The binder covers a mixed surface on its target, a polyketide cyclase from Amycolatopsis: a leucine-rich helical patch, a neighbouring run of arginines, and a loop carrying lysine and methionine.

Target sequence: MRHETIVDIQAGTDAVWPVLRDVADWPDWCETVERVSLLGDGPFGVGARARVKQPKMAELTWEVTELAPDSSFTWRTKGPGYVIEGGHFLTPLADGGTRARLTLDVTGPLAPLLWLLTGSRTRRYVDREGACLKRRCERTP

The starting design is a 79-residue minibinder with three helices and a long loop between the second and third.

Starting sequence: PVEELRELFERLAAKDPEIAMAVALAALRIFDAFFGPDGEPIPFDGEEDEEEKKEEEEEEKEEEEIRELLERELRELLQ

The two are predicted to dock like this:
């Protein structure tokens, strides 16, 4: 089960990446994120974990599984019979802007059931994440 | 999604009530693991989108209906 949103941001990737990577600050600009707490004191990279609370959702623990500096990161959370993966990919545009692609992937034996029960909210949250990221980055001096 | 769940349980119960029971229990476990209470209000400087508010209200109503359906199906299957 897969959903994605694409936004074109009028800011360079070097301005967008720090906003995206600094996940503890997401509640300051993303209306669909109430709280993010990094677990541990290490750098944000593969194996880093965070507790993320979103409206109407349980506080879920996400673990970074892939990270390419200045380019992308992916993290995942697990539940009963499913894995949810959130991908965040930046591509420079010829005009000096950035294309951000945010993905939601659900796998596992109960993924179809999760998708049926919860998919409307989670797809909307991913769409809003993209819109909020664009707005935040285009307001940055 | 409420109607899709209702149709799913009708098909499962007709085929094998034990499978229907297992799916109902799995769905409730997923529901309880995924959904939680609201936290602190999110401080925004921007205006809240009226369309966003309507989508939230529809989703909340739908989610309540889903829980009620799952609990009813489980009770019926336990008889």
């Amino acid at each position: 089960m897969r959903h994605e949103t694409i936004v074109d941001i009028q800011a360079g990737t070097d301005a967008v990446w720090p906003v995206l990577r600094d996940v503890a600050d997401w509640p300051d600009w993303c209306e669909t994120v109430e709280r993010v707490s990094l677990l541990g004191d290490g750098p944000f990279g593969v194996g880093a974990r965070a507790r993320v609370k979103q409206p109407k959702m349980a506080e879920l623990t996400w673990e970074v599984t892939e990270l390419a500096p200045d380019s992308s990161f992916t993290w995942r959370t697990k539940g009963p019979g499913y894995v949810i993966e959130g991908g965040h990919f930046l591509t420079p545009l010829a005009d000096g802007g950035t294309r951000a692609r945010l993905t939601l992937d659900v796998t596992g034996p109960l993924a179809p059931l999760l998708w049926l029960l919860t998919g409307s909210r989670t797809r909307r949250y991913v769409d809003r994440e993209g819109a909020c990221l664009k707005r935040r980055c285009e307001r940055t001096p | 999604p409420v109607e899709e769940l209702r149709e799913l349980f009708e098909r499962l119960a007709a085929k094998d009530p034990e499978i229907a029971m297992a799916v109902a229990l799995a769905a409730l476990r997923i529901f309880d693991a995924f959904f939680g209470p609201d936290g602190e209000p999110i401080p925004f400087d921007g205006e809240e989108d009226e369309e966003e508010k309507k989508e939230e209200e529809e989703e909340e109503k739908e989610e309540e209906e889903i829980r009620e359906l799952l609990e009813r199906e489980l009770r019926e299957l336990l008889q």

All structures and outcomes here are computed, not measured, with each effect inferred by comparing predicted interfaces. Mutations are always in the binder, and each mutant is made from the best design so far, which is replaced only when a mutant beats it.

Problem: Binder F34, in helix 2, nestles against target M57, I84, L114, T118 and T122, while loop residue E40 grazes target E34. Is F34→Y with E40→V a neutral change for binding?

Solution: No, it is predicted to be very detrimental. Y34 hydrogen-bonds to target T122 but leaves I84, V40 has no stable partner, and the binder loop loses backbone bonds to target K53 and K56. The added hydroxyl may shift the ring and the loop beyond it, though neither mutation is tested alone.

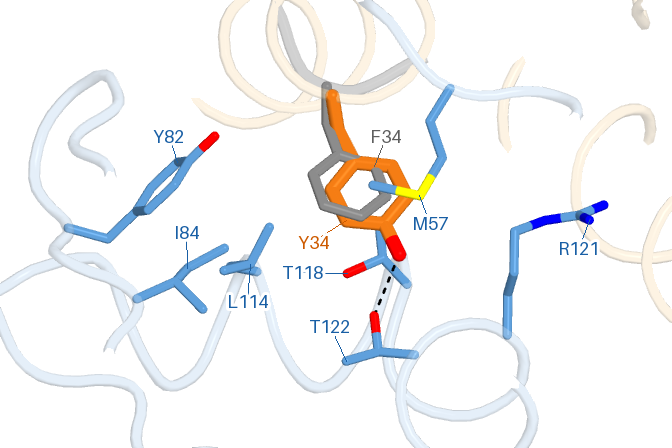
Close-up of F34→Y, with the old side chain gray, the new one orange, and target residues including M57, I84 and T122 blue. Dashes in these pictures mark polar contacts in a single prediction; a bond that most other predictions lack is treated as absent in the text.

Problem: Binder L5 in helix 1 touches target L116, and binder A27 in helix 2 touches target L113. Is L5→K with A27→V expected to enhance or reduce affinity?

Solution: It is expected to reduce it sharply. Both contacts persist and V27 adds target L117, but binder I30 loses target Y82 and L110. A charge beside the leucines, or extra bulk at position 27, may unsettle the packing.

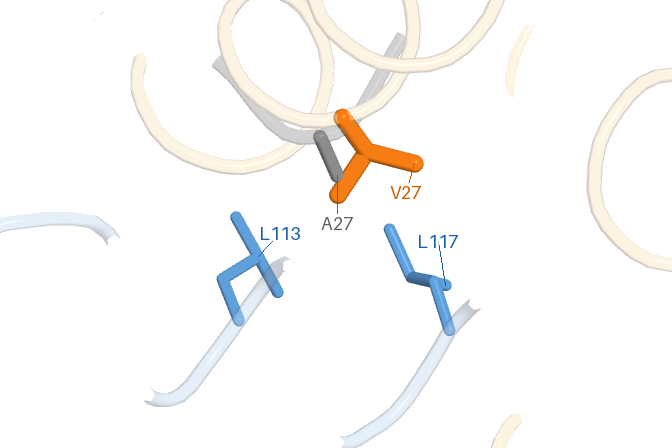
A27→V beside target L113 and L117.

Problem: Binder loop residue I42 rests on target E31 and E34, and binder E56 in helix 3 forms salt bridges with target R121 and R124. Is the I42→V, E56→P mutant a weaker or stronger partner?

Solution: Much weaker, the prediction suggests. The binder cannot be placed reliably, so its new contacts are unknown. Proline is a plausible culprit, since it removes a charge and tends to break helices.

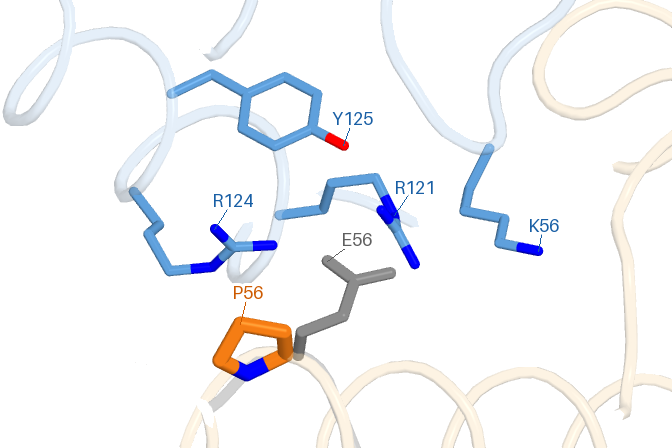
E56→P with target K56, R121, R124 and Y125.

Problem: State whether E56→L alone, replacing that same partner of target R121 and R124, is favourable or unfavourable for binding.

Solution: It is computed to be strongly unfavourable, again with no dependable binding arrangement. Leucine suits helices, so losing the acidic side chain is the simplest explanation for both substitutions.

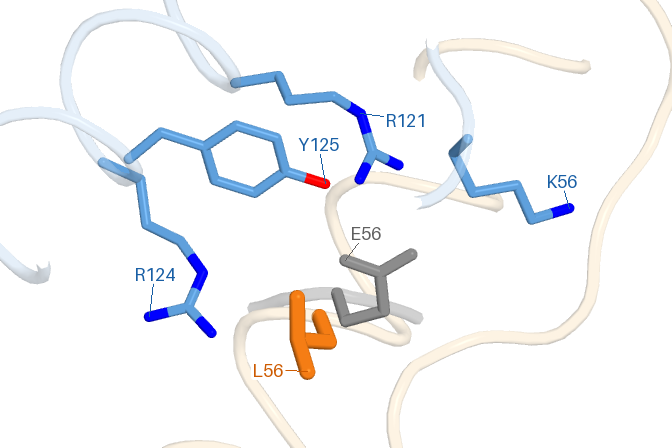
E56→L with target K56, R121, R124 and Y125.

Problem: The backbone of binder loop residue P37 hydrogen-bonds to target K53. Does the P37→L mutant bind more tightly or more loosely than the best design so far?

Solution: More loosely, as modelled. L37 makes no lasting contact, and binder G36 and D38 lose hydrogen bonds to target K56. Proline's rigid ring probably helps hold the loop in shape.

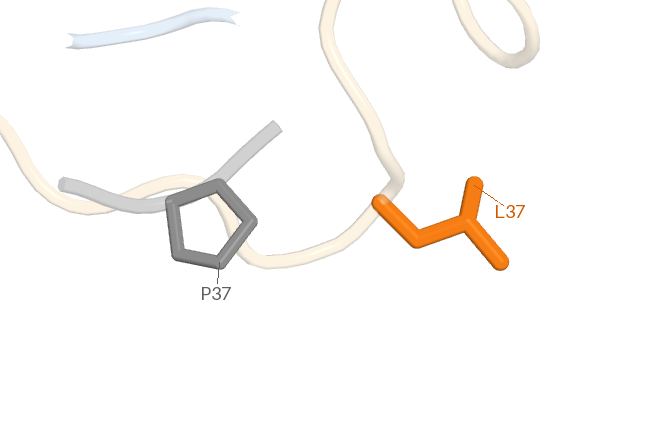
P37→L, with the old binder laid onto the new pose.

Problem: In the binder loop, F35 lies against target T118, and I42 against target E31 and E34. Where does F35→I with I42→P stand relative to the best design so far?

Solution: Behind it in predicted binding. I35 keeps target T118, and the P42 backbone bonds to target R128, but binder P37 and D38 lose hydrogen bonds to target K53 and K56. Either mutation could be reshaping the loop.

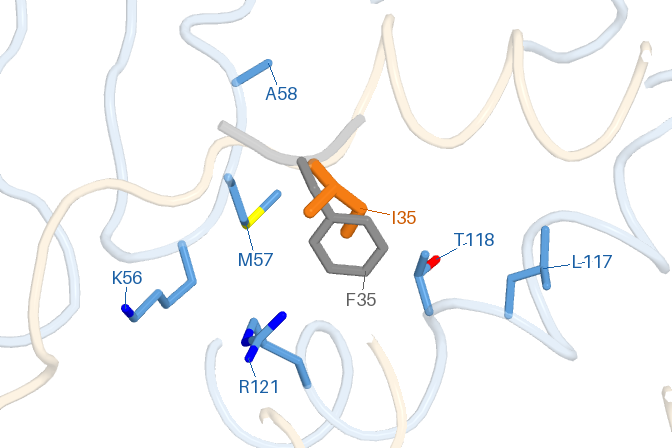
F35→I near target M57, L117 and T118.

Problem: Binder A27 touches target L113, while binder loop residue D38 forms a salt bridge and a hydrogen bond with target K56. Is A27→I with D38→S neutral for binding?

Solution: No, it is predicted to be highly detrimental. There is no trustworthy structure to explain why. Crowding at position 27 would agree with the valine mutant, but the missing charge could matter too.

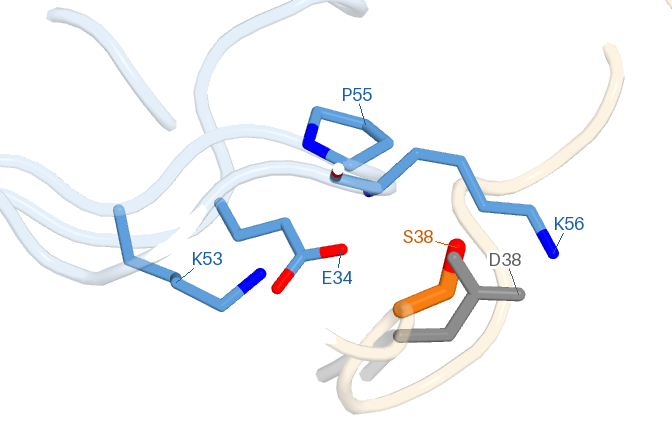
D38→S near target E34, K53, P55 and K56.

Problem: In binder helix 3, E52 pairs with target R124 and touches R128, while E63 pairs with target R121. Should E52→A with E63→D enhance or reduce affinity?

Solution: A large reduction is expected. D63 keeps its salt bridge, but A52 has no consistent contact, and binder E56 loses its bridges to target R121 and R124. That indirect loss may be the main cost, whichever mutation causes it.

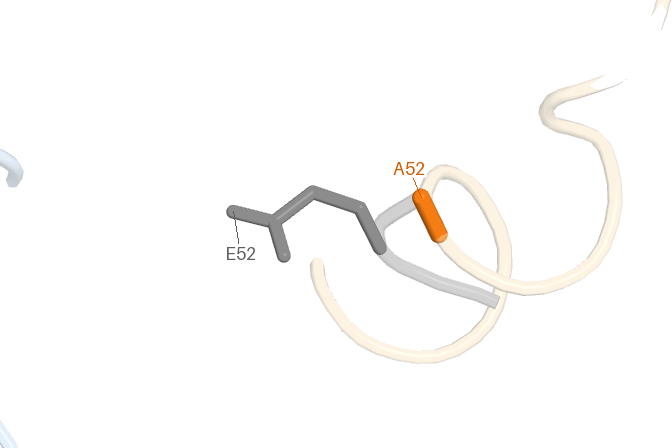
E52→A, with the old binder laid onto the new pose.

Problem: Binder I30 in helix 2 sits among target Y82, L110, L113, L114 and L117, and binder L70 in helix 3 just brushes that last leucine. Does I30→M with L70→F make a weaker or stronger partner?

Solution: A far weaker one, by prediction. M30 loses target L117, and F70 settles against target L113. Branched isoleucine may fit this patch better than flexible methionine, or the new ring may interfere.

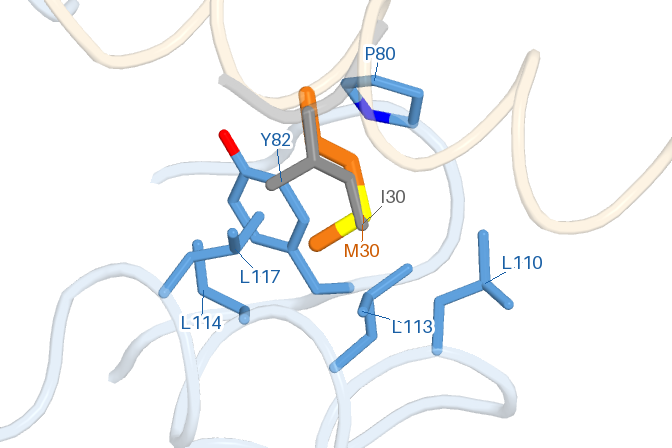
I30→M among target Y82, L110, L113, L114 and L117.

Problem: Binder L5 covers target L116, and binder E52 bridges to target R124 and touches R128. State whether L5→G with E52→Q is favourable or unfavourable.

Solution: Unfavourable for computed binding. Binder G5 and E4 both let go of target L116, and Q52 retains only target R128. Lost hydrophobic cover and the lost salt bridge are both possible causes.

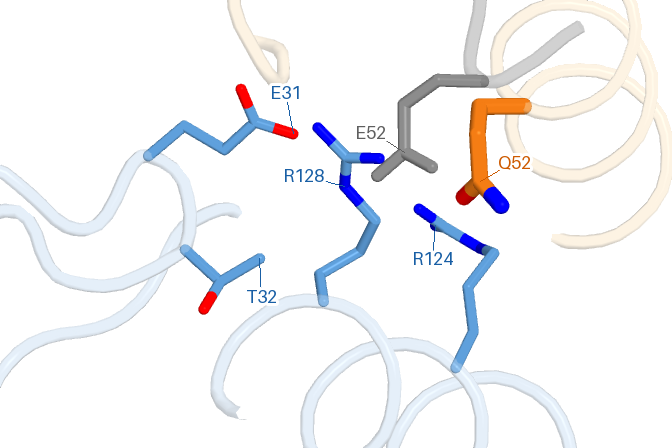
E52→Q near target E31, R124 and R128.

Problem: Binder F34 occupies the site around target M57 and I84, and binder E60 in helix 3 pairs with target K56. Does the F34→W, E60→D mutant bind more tightly or more loosely?

Solution: More loosely, according to the prediction. W34 adds target L60 and Y82, and D60 adds a bridge to target R121, yet binder G36 and D38 lose hydrogen bonds to target K56. As with tyrosine, a larger side chain may come at the loop's expense.

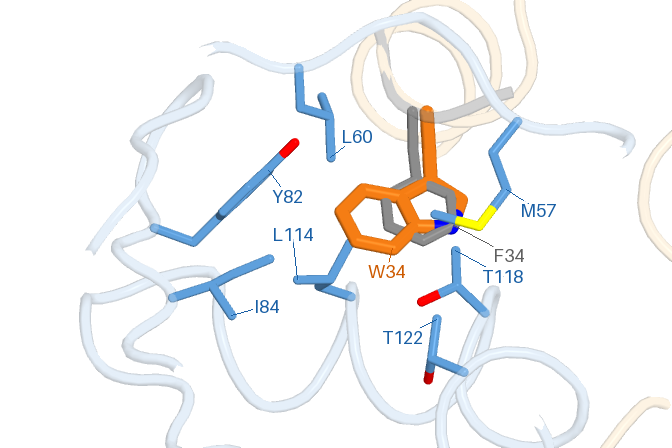
F34→W among target M57, L60, Y82 and I84.

Problem: Binder E59 in helix 3 hydrogen-bonds to target S120 and forms salt bridges with target R121 and R124. Where does E59→L stand relative to the best design so far?

Solution: Ahead in predicted binding, so it is carried forward. L59 lies against the same residues, while binder E55 gains a bridge to target R124 and binder E62 bonds to target S120. Leucine probably suits the hydrocarbon stems of the arginines, leaving polar interactions to its neighbours.

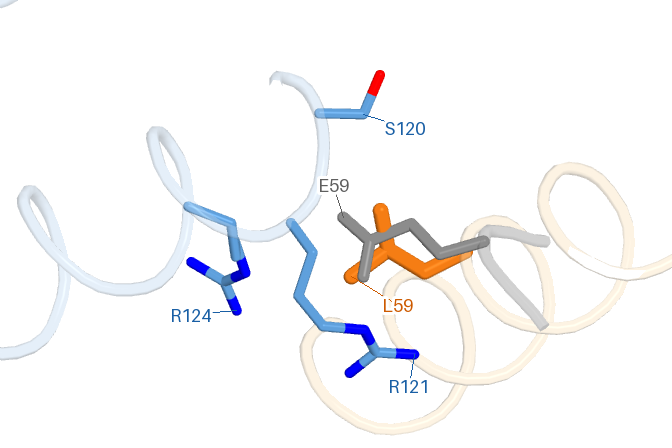
E59→L against target S120, R121 and R124.

Problem: Binder loop residue G36 shares a backbone hydrogen bond with target K56, and binder I66 in helix 3 touches target L117. Is G36→D with I66→M neutral for binding?

Solution: No, it is predicted to be beneficial, and both mutations are kept. D36 preserves the backbone bond, touches target M57 and forms a salt bridge with target K53. The backbones of binder P37 and G39 now bond to target K56, while M66 stays on target L117. Better loop anchoring is a likely reason, although the mutations' effects cannot be separated.

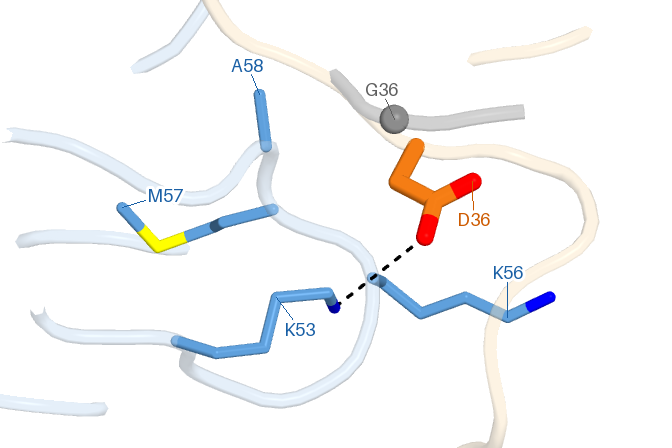
G36→D near target K53, K56, M57 and A58.

Problem: Binder E40 now shares a backbone bond with target K56, and binder I42 contacts target E31, P55, Y125 and R128. Is E40→L with I42→V expected to enhance or reduce affinity?

Solution: It is expected to do neither, and is not kept. L40 retains the backbone bond, which needs no particular side chain, and V42 gives up only target R128. This tolerance supports proline as the culprit in the earlier I42→V, E56→P mutant.

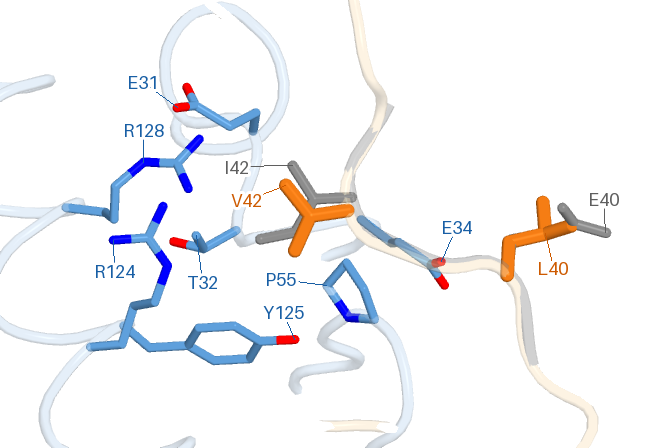
I42→V and E40→L with target E31, P55, Y125 and R128.

Problem: Binder F35 rests on target T118, and binder L70 hardly reaches target L117. Is the F35→I, L70→M mutant a weaker or stronger partner?

Solution: Weaker, as modelled. I35 keeps target T118 and M70 engages target L117, but binder D36 no longer lies against target K53. Both mutants containing I35 disturb loop contacts, suggesting that a side chain branched near the backbone fits poorly here.

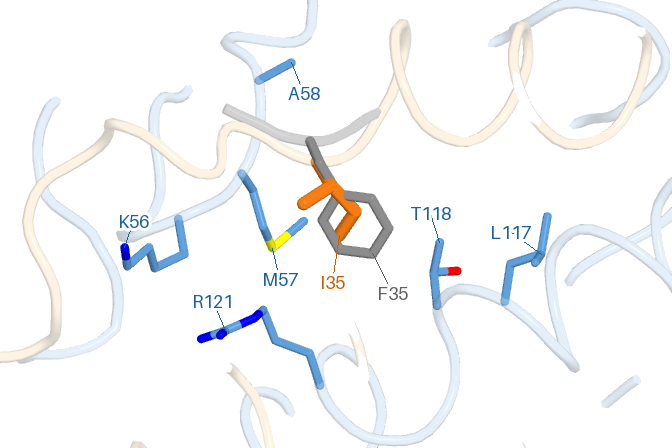
F35→I near target K56, M57 and T118.

Problem: Binder F35 touches target T118, while binder D36 engages target K53, K56 and M57. State whether F35→D with D36→I is favourable or unfavourable.

Solution: Very unfavourable for predicted binding. Both new residues only skim the target loop, and binder I30 loses target L110. The acid has moved by just one position, but the site seems to need the hydrophobic residue first and the charge second.

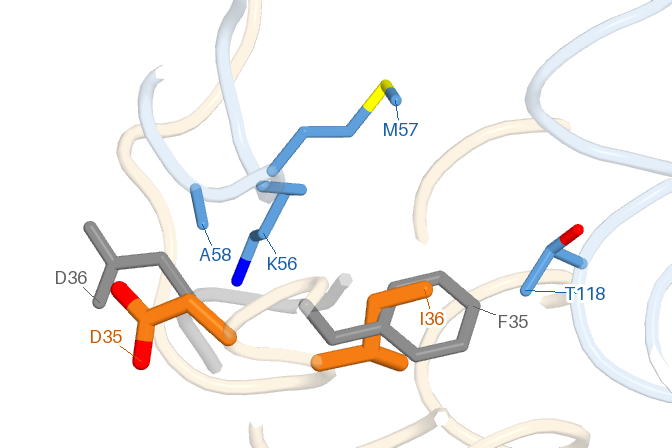
D36→I and F35→D near target K56, M57, A58 and T118, with the old binder laid onto the new pose.

Problem: Binder E60 leans on target K56 and forms a salt bridge with it. Does the E60→T mutant bind more tightly or more loosely than the best design so far?

Solution: Neither; it is predicted to bind about as well, so E60 stays. T60 hydrogen-bonds to target R121, and binder E63 gains packing against that arginine, perhaps offsetting the lost bridge.

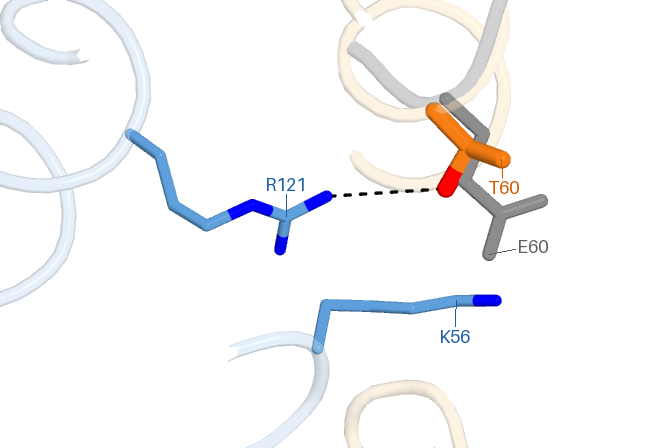
E60→T with target K56 and R121.

Problem: Binder F34 now contacts target M57, I84, T118 and T122, and binder loop residue P43 grazes target E31. Where does F34→Q with P43→K stand relative to the best design so far?

Solution: Ahead in computed binding, and both mutations are carried forward. Q34 keeps the backbone bond to target A58, hydrogen-bonds to target Y82 and touches L114 and T118. Binder F35 takes over target M57, while K43 has no regular partner. A slimmer side chain with a polar tip may fit better than the aromatic rings, though a contribution from K43 cannot be excluded.

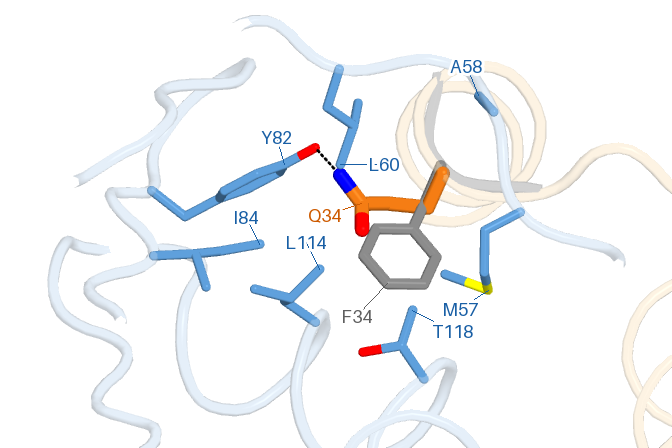
F34→Q among target M57, A58, Y82, L114 and T118.

Problem: Binder E52 now lies along target R128 and forms a salt bridge with it. Is E52→L neutral for binding?

Solution: Yes, it is predicted to be neutral, and E52 stays. L52 still rests on target R128, so the charge appears dispensable in this design. The earlier losses with alanine and glutamine may reflect their companion mutations or the different contacts at that stage.

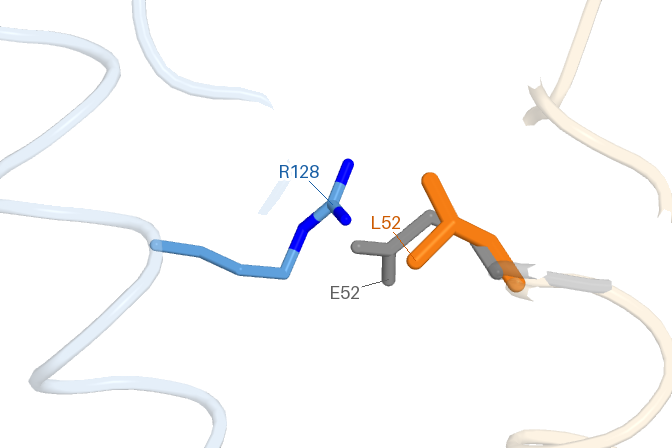
E52→L beside target R128.

The overall best design carries F34→Q, G36→D, P43→K, E59→L and I66→M. It is predicted to bind far better than the start, and its interface is modelled with confidence.

Final sequence: PVEELRELFERLAAKDPEIAMAVALAALRIFDAQFDPDGEPIKFDGEEDEEEKKEEEELEKEEEEMRELLERELRELLQ

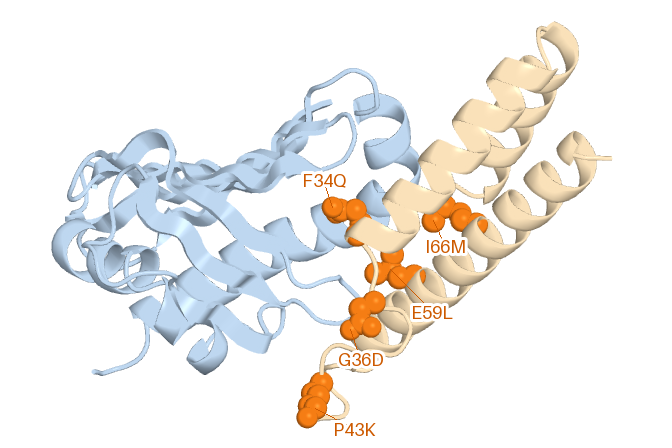
The whole final complex, with the target pale blue, the binder pale orange, and side chains that differ from the start as orange spheres.

The predictions favour hydrophobic cover over target L110, L113, L114, L116 and L117, supplied by binder L5, V23, A27, I30 and M66. Mutants that enlarge A27 or replace L5 or I30 fare worse, though each carries another mutation.

Around the target loop, they favour glutamine at binder position 34 reaching target Y82, phenylalanine at 35, aspartate at 36 facing target K53, and proline at 37, in a loop whose backbone bonds to target K56. Larger rings at 34, isoleucine at 35 and changes that loosen this loop look best avoided.

Along the target arginines, they favour acids at binder positions 56 and 63 paired with target R121, and leucine at 59 against the arginine stems. Binder positions 40, 42, 52 and 60 tolerate some change. Salt bridges should therefore be judged individually: trading glutamate for leucine improves predicted binding at 59, makes little difference at 52, and is a change to avoid at 56.